Nanobody side chains at the surface of a decapod exonuclease domain

How does a binder cover a surface where greasy side chains lie next to charged ones? On this target, an exonuclease domain-containing protein from Decapoda, the site mixes nonpolar strand residues with acidic groups and threonines. Burying hydrocarbon is generally favourable, but burying a polar group strips away water that the binder must replace with partners of its own.

The target sequence is: MAKRIPQQFEYFLVLDFEATCDDGKKIHPQEIIEFPVLKVNAKTYEVDSQFHHFVKPKHNPKLTDFCMKLTTITQEEVDAGKPFPVVFEEFDKWIQEDVGLNSKFLFVTCGDWDLKTMLPSQCDLENYQVPVYCKTWLNIKKMTVATLPTF

The starting binder is a 125-residue nanobody (VHH): QVQLVESGGGLVQAGGSLRLSCAASGSLLGIMNFGWYRQAPGKQRELVAAISPFGRTNYADSVKGRFTISRGNAKNTVYLQMNSLSVEDTAVYYCAAFLGFTYRYMGNPGTWEYWGQGTQVTVSS

Predicted starting complex, target first:
């Protein structure tokens, strides 16, 4: 018997950061290099819009060969990217103007790392507070059966 | 449950072009990664091209500049435009998909959850 979850959201915001990395060791500090978010209509499951930017890392500006191979992100793409504070302010504007702060939305991630670890760490580097709307998310990796939305 | 159906394969002369289509049905298609794999006789299945839900593409080195992966406006169909074909492109081509948001390990066939049945592409000299 399929479980029913009451429909309470207008949008799911599917977010999947890429960050600086290396083979078998940690980069300190780790930094976001790609900031992609899909606005998914919770009723139709169609993508209504997106936010997508490359981010220029400040502390480790040269990507490792491992990172470029793994992510397919090139040095040229990050060099042409904007600094995280600029991208994050544009993201907040996109939330306000495209999504709507008063709309009911839920972030969806593949794992906890993006919003539990990466974004807070990046915000600390920039002396930003994590916005309240980024503090709740659905980790899709922990779901084994999807329940269809109510009709 | 996602189902994938390829079409557009066939026989083409070297230097020619083909466009493969992958019709997808099921739920959550808008947030799926899609890819094309190929398998020539006696070889392992290899990634040809992939496209993320965000539109980021990845190509095997052997096809860069000749092949283009794209998605239709409704994101229910994935295309592979193949130009400047050579005999080495002869293979069964498979459409594949998975629900996941990382570009990492797209070259690993084990990452892909759904597979089509394949369409034969034969390039004659």
């Amino acid at each position: 018997m399929a479980k029913r979850i009451p429909q309470q959201f207008e949008y799911f915001l599917v977010l999947d950061f890429e960050a600086t990395c290396d083979d078998g060791k940690k980069i300190h500090p780790q930094e976001i290099i790609e900031f992609p978010v899909l606005k998914v209509n919770a009723k139709t499951y169609e993508v209504d819009s997106q936010f997508h930017h490359f981010v220029k890392p400040k502390h480790n500006p040269k990507l490792t060969d491992f990172c470029m191979k793994l992510t397919t992100i090139t040095q040229e793409e990050v060099d042409a990217g904007k600094p995280f504070p600029v991208v994050f302010e544009e993201f907040d504007k996109w939330i306000q103007e495209d999504v709507g702060l008063n709309s009911k939305f839920l972030f969806v991630t593949c794992g906890d790392w993006d919003l539990k670890t990466m974004l807070p760490s990046q915000c600390d580097l920039e002396n930003y507070q994590v916005p309240v709307y980024c503090k709740t998310w659905l980790n899709i990796k922990k779901m084994t059966v999807a329940t269809l939305p109510t009709f | 449950q996602v189902q994938l159906v390829e079409s557009g394969g066939g026989l083409v002369q070297a230097g020619g072009s083909l466009r493969l289509s992958c019709a997808a049905s099921g739920s959550l298609l808008g947030i799926m990664n899609f890819g094309w794999y190929r398998q020539a006789p006696g070889k392992q299945r290899e990634l040809v091209a992939a496209i993320s839900p965000f539109g980021r593409t990845n190509y095997a080195d052997s096809v860069k500049g000749r092949f283009t992966i794209s998605r239709g406006n409704a994101k229910n169909t994935v295309y592979l435009q193949m130009n400047s074909l050579s005999v080495e492109d002869t293979a069964v081509y498979y459409c594949a998909a998975f629900l996941g948001f990382t570009y990492r390990y797209m070259g690993n066939p084990g990452t892909w959850e759904y597979w089509g049945q394949g369409t034969q592409v034969t390039v004659s000299s």

All structures here, and all verdicts on whether binding rises, falls or holds, are computed rather than measured. Residues are numbered sequentially along each chain, not by an antibody scheme. Each step makes a variant of the current lead, the best design so far, and is ranked against it.

Step 1. How would you characterise the effect of Phe101Ile, in CDR3, on binding? Result: favourable. Predicted binding improves, and this variant becomes the current lead. With phenylalanine, the nanobody cannot be placed reliably on the target. With isoleucine it can, and Ile101 rests against target Val14, Leu15, Asp16, Pro36 and Leu38. This mostly nonpolar patch seems to suit a compact, branched hydrocarbon better than a broad aromatic ring.

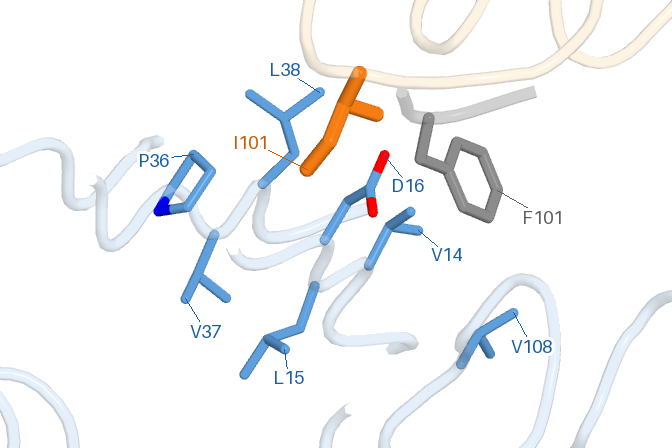
Phe101Ile, with the old side chain in gray, the new one in orange, and target residues including Val14, Leu15, Asp16, Pro36 and Leu38 in blue. Here and below, any dashes link polar atoms that lie close in one sampled model; the text counts only contacts that most of the models share.

Step 2. What is your call on Ile31Met in CDR1 together with Ile101Asn: keep, cut or indifferent? Result: cut. Predicted binding worsens sharply. In the current lead, both isoleucines touch target Val14 and Leu38, whereas the variant has no dependable binding position. Asparagine would bring a polar amide into greasy surroundings, and methionine is longer and more flexible than isoleucine. Either change could be responsible.

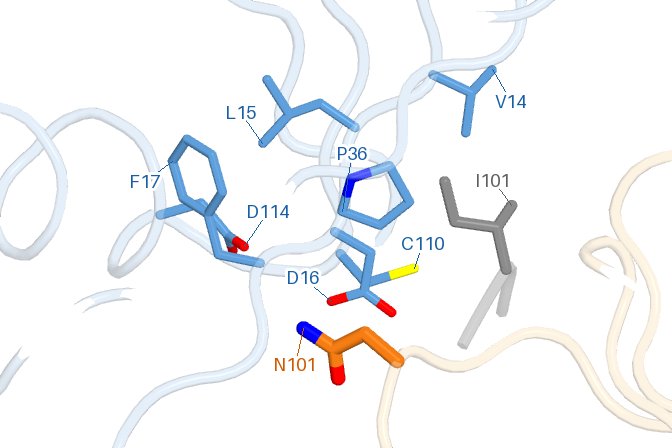
Ile101Asn, overlaid on the earlier design's pose, near target Val14, Leu15, Asp16 and Pro36.

Step 3. How does Ile31Trp, combined with Phe54Ser in CDR2, compare with the current lead? Result: it is predicted to underperform by a wide margin. The binder's Phe54 covers target Pro36, Leu38, Gln50 and His52, and Ile31 also meets Leu38. The variant cannot be positioned with confidence. Serine probably leaves much of that surface bare, while tryptophan may crowd its neighbours, but the two effects cannot be separated.

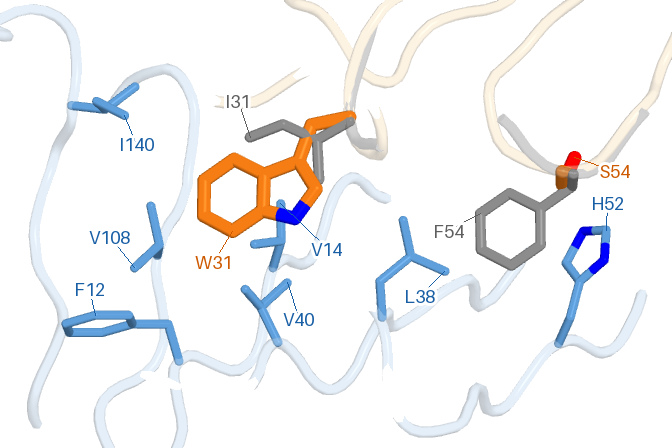
Phe54Ser and Ile31Trp, overlaid on the earlier design's pose, near target Val14, Leu38, Val40 and His52.

Step 4. If Tyr103Gly and Arg104Ile were adopted in CDR3, would they be worth keeping? Result: no, modelled binding declines. Tyr103 lies against target Thr72, and Arg104 forms salt bridges with target Asp16 and Glu18. The variant gives up both a ring and a positive charge, and its placement becomes uncertain. Both losses could matter, and this step alone cannot apportion them.

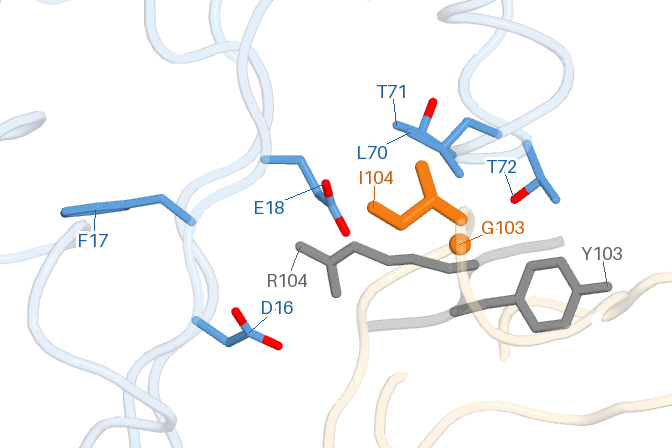
Tyr103Gly and Arg104Ile, overlaid on the earlier design's pose, near target Asp16, Glu18, Leu70 and Thr72.

Step 5. Should Thr102Tyr, in CDR3, be a priority when choosing binders to make? Result: no, expected binding falls. Thr102 hydrogen-bonds to target Asp16 and Glu18 and sits against Pro36. No reliable arrangement emerges with tyrosine. It also carries a hydroxyl, but at the far end of a rigid ring, so it probably cannot serve acidic groups this close to the binder's backbone.

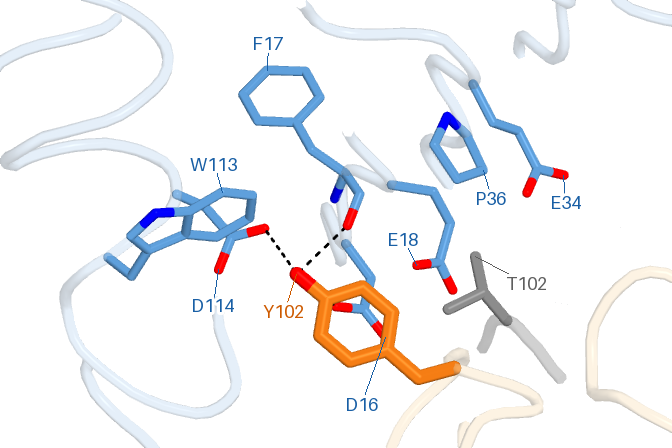
Thr102Tyr among target Asp16, Glu18, Glu34 and Pro36.

Step 6. Is Leu99Asp, in CDR3, harmful or helpful to the complex? Result: it is predicted to be very harmful. Leu99 makes a hydrocarbon contact with target Ile140, and the aspartate variant has no well-defined binding mode. A likely reason is the cost of burying a carboxylate against a side chain that offers it no polar partner.

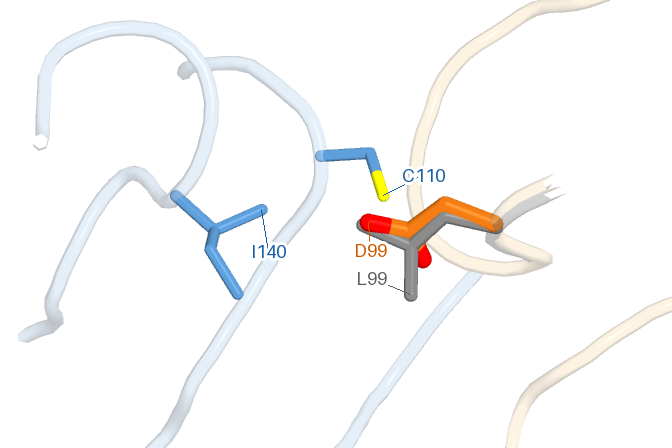
Leu99Asp, overlaid on the earlier design's pose, beside target Cys110 and Ile140.

Step 7. What is the effect of Ser27Glu with Ile31Leu, both in CDR1? Result: unfavourable. Computed binding suffers greatly. Ser27 has no consistent contact with the target, while Ile31 leans on target Val14 and Leu38. The variant's position is too uncertain to read new contacts from it. Suspicion falls on the residue at the interface, although the added negative charge cannot yet be excluded.

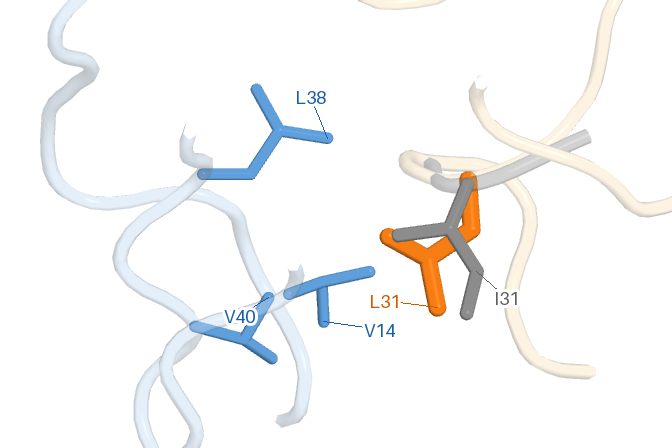
Ile31Leu beside target Val14, Leu38 and Val40.

Step 8. Keep, cut or indifferent: what is the call on Phe54Trp with Ile101Asn? Result: cut. Predicted binding is much worse. The binder's Phe54 and Ile101 share target Pro36 and Leu38, and with both replaced there is no trustworthy model of the complex. Asparagine at 101 also appears in step 2, which suggests that polarity is unwelcome there. It is never tried alone, however, and the larger tryptophan ring may contribute.

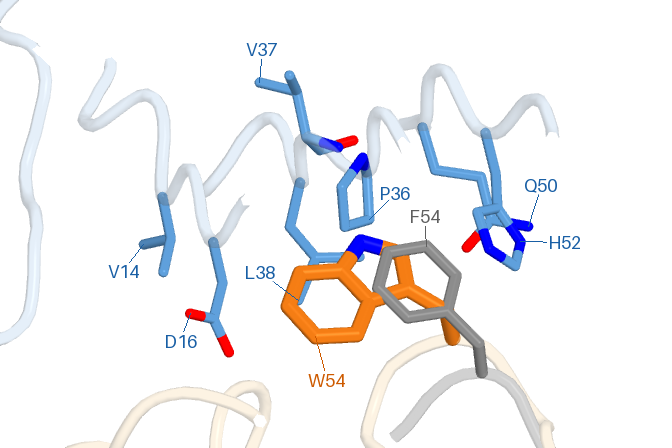
Phe54Trp among target Pro36, Leu38, Gln50 and His52.

Step 9. How does Ile31Leu on its own compare with the current lead? Result: it is expected to underperform badly. Ile31's contacts with target Val14 and Leu38 give way to an unresolved placement, so this change suffices for a loss like that in step 7. Leucine matches isoleucine in size and greasiness but branches one carbon farther out. In this particular lead, the fit may depend on that detail of shape.

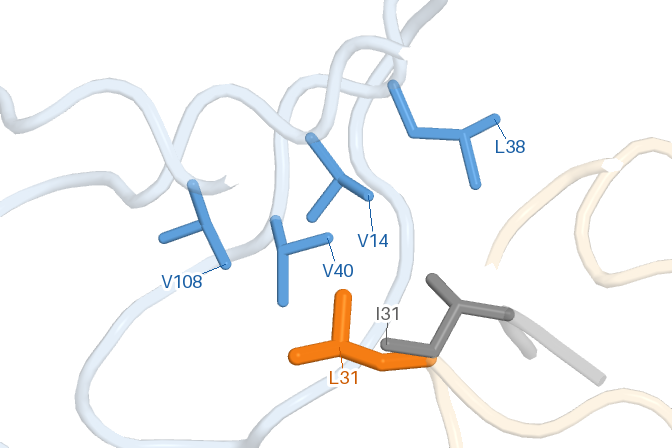
Ile31Leu with target Val14, Leu38, Val40 and Val108.

Step 10. Would Arg104Ile alone be worth keeping? Result: no, predicted binding declines. Isoleucine cannot reproduce the arginine's salt bridges to target Asp16 and Glu18, and the nanobody again lacks a reliable position. This acidic part of the site appears to prefer a positive partner to more hydrocarbon. The change could also account for step 4, leaving the effect of glycine at 103 unknown.

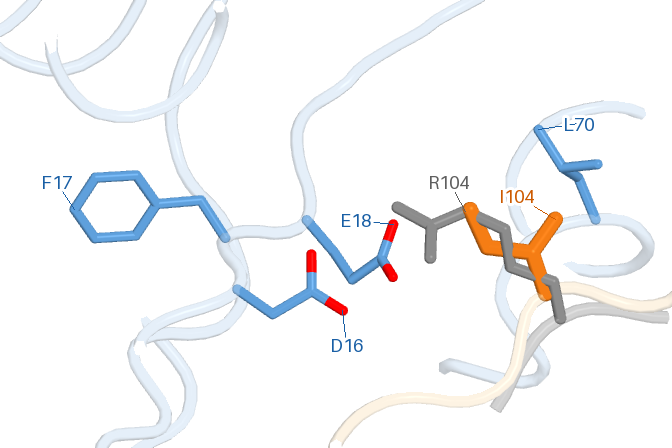
Arg104Ile near target Asp16, Phe17, Glu18 and Leu70.

Step 11. Should Tyr103Leu be prioritized? Result: yes. Predicted binding rises substantially, and this variant, which retains Ile101, becomes the current lead. Leucine sits against target Thr72, as tyrosine does. Elsewhere, binder Arg56 gains contact with target His52, and binder Met106 with Thr72, while binder Thr102 loses its hydrogen bond to Asp16 and its contact with Pro36. The smaller side chain may let the loops settle more comfortably around Thr72, though these exchanges do not fully explain so large a gain.

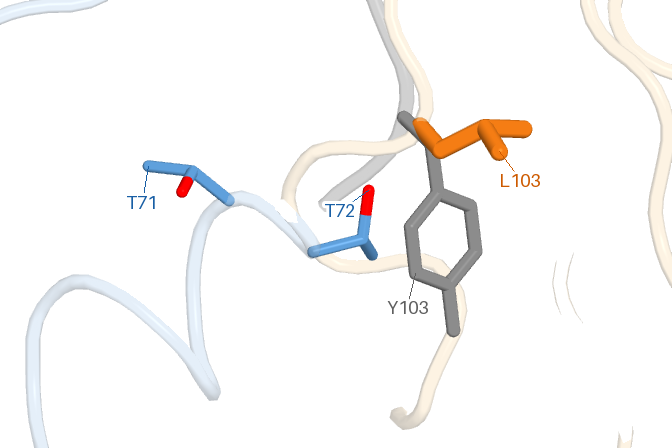
Tyr103Leu beside target Thr71 and Thr72.

Step 12. Is Gly30Val, in CDR1, harmful or helpful? Result: neither. It is roughly neutral in the prediction and is not carried forward. Gly30 only grazes target Leu38 and Val47, whereas valine makes firm contact with Val47. Next door, binder Ile31 trades target Leu38 for Val14. The extra bulk seems to redistribute the packing without improving it.

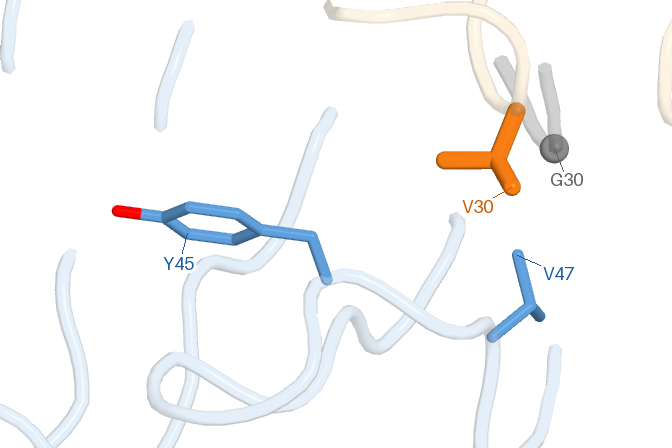
Gly30Val near target Tyr45 and Val47.

Step 13. How would you characterise Tyr105Gly, in CDR3? Result: neutral. Modelled binding is essentially unaltered, and the current lead stays. Tyr105 rests on target Leu70 and also hydrogen-bonds to it, backbone to backbone. Glycine loses the packing but keeps the bond, which needs no side chain, so the ring appears dispensable. Meanwhile binder Arg56 shifts from target His52 to Thr72.

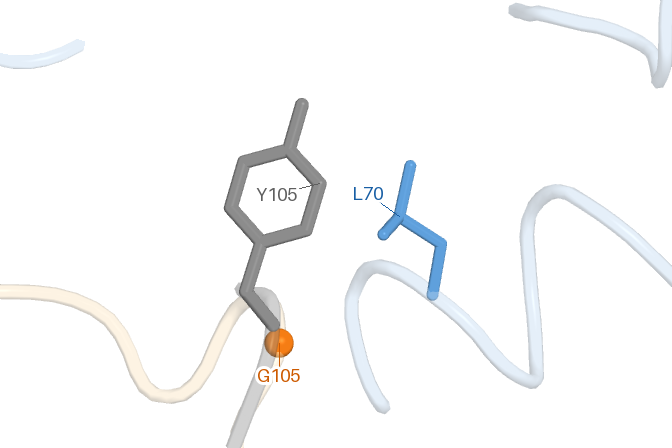
Tyr105Gly beside target Leu70.

Step 14. What is your call on Tyr105Gly together with its CDR3 neighbour Met106Val: keep, cut or indifferent? Result: keep. Predicted binding improves, and both changes enter the current lead. Gly105 preserves the backbone bond to target Leu70, while Val106 only brushes Thr72, which methionine contacts fully. Binder Thr102 gains packing against target Asp16, but Arg104 loses its salt bridge to that residue and Arg56 leaves target His52. Comparison with step 13 points to valine as the difference, at least alongside Gly105. The contacts do not explain the gain, though a branched residue might help shape the loop.

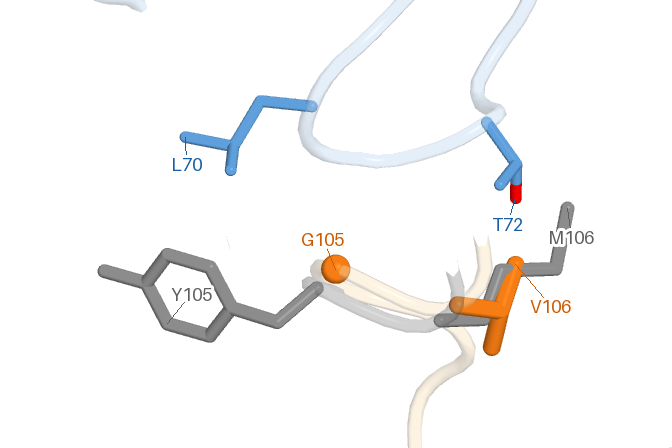
Tyr105Gly and Met106Val beside target Leu70 and Thr72.

Step 15. How does Asn58Tyr, in CDR2, compare with the current lead? Result: it is predicted to roughly match it, and is not adopted. Both side chains lie against target Thr72, and no other contacts change. A small threonine may simply offer little extra surface for a ring to cover.

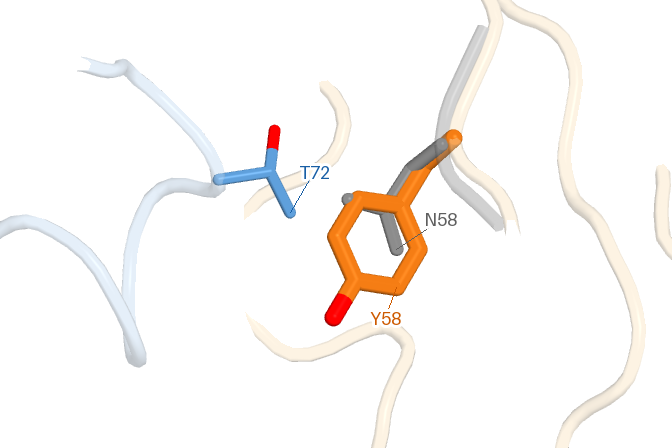
Asn58Tyr beside target Thr72.

Step 16. If Gly30Ser and Ile31Leu were adopted, would they be worth keeping? Result: not especially. Computed binding barely changes, and the current lead stays. Ser30 lightly touches target Tyr45 and Glu46, as well as the Leu38 and Val47 that glycine skims. Leu31 contacts target Val14 where Ile31 contacts Leu38, and binder Leu28 loses target Tyr45. Why is leucine tolerated here but not in step 9? The revised CDR3 may steady the complex, or serine may compensate; these variants cannot distinguish the two.

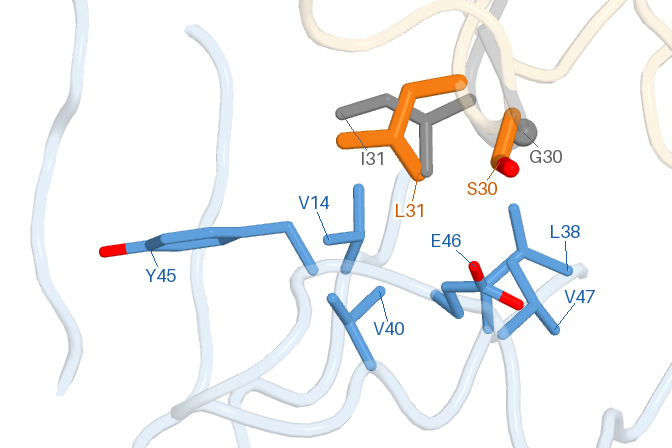
Gly30Ser and Ile31Leu near target Val14, Leu38, Tyr45, Glu46 and Val47.

The best design overall is the variant from step 14, carrying Phe101Ile, Tyr103Leu, Tyr105Gly and Met106Val. It ranks far above the start in predicted binding, and its interface is modelled with confidence.

Its sequence is: QVQLVESGGGLVQAGGSLRLSCAASGSLLGIMNFGWYRQAPGKQRELVAAISPFGRTNYADSVKGRFTISRGNAKNTVYLQMNSLSVEDTAVYYCAAFLGITLRGVGNPGTWEYWGQGTQVTVSS

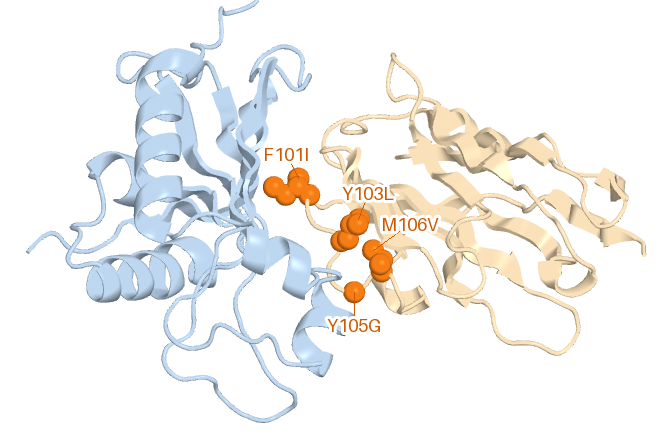
The whole final complex, with the target in pale blue, the binder in pale orange and the side chains that differ from the start as orange spheres.

What, then, does this target want? The predictions favor well-fitted nonpolar side chains over its strands. Binder Ile101 covers the patch around target Val14, Pro36 and Leu38, and binder Phe54 spans target Pro36, Val37, Leu38, Gln50 and His52. Binder Ile31 and Pro53 add to the cover on Leu38, while Leu28 reaches target Tyr45. At the acidic loop, the predictions favor a short hydroxyl side chain at binder position 102 and arginine at 104, both engaging target Glu18.

Around target Thr72, they favor leucine over tyrosine at binder position 103. Binder Asn58 also rests there, and Arg56 hydrogen-bonds to Thr72 and forms a salt bridge with target Glu77. Position 105 appears to need only its backbone to hold target Leu70, and does best as glycine paired with valine at 106.

The predictions argue against the aromatic residues tried at 101 and 102, aspartate at 99, and replacing Arg104 with hydrocarbon. Asparagine at 101, serine or tryptophan at 54, and methionine or tryptophan at 31 are suspect, but appear only in paired changes. Isoleucine is the safer choice at 31, where tolerance of leucine depends on the surrounding sequence, and extra bulk at 30 or 58 brings no predicted benefit.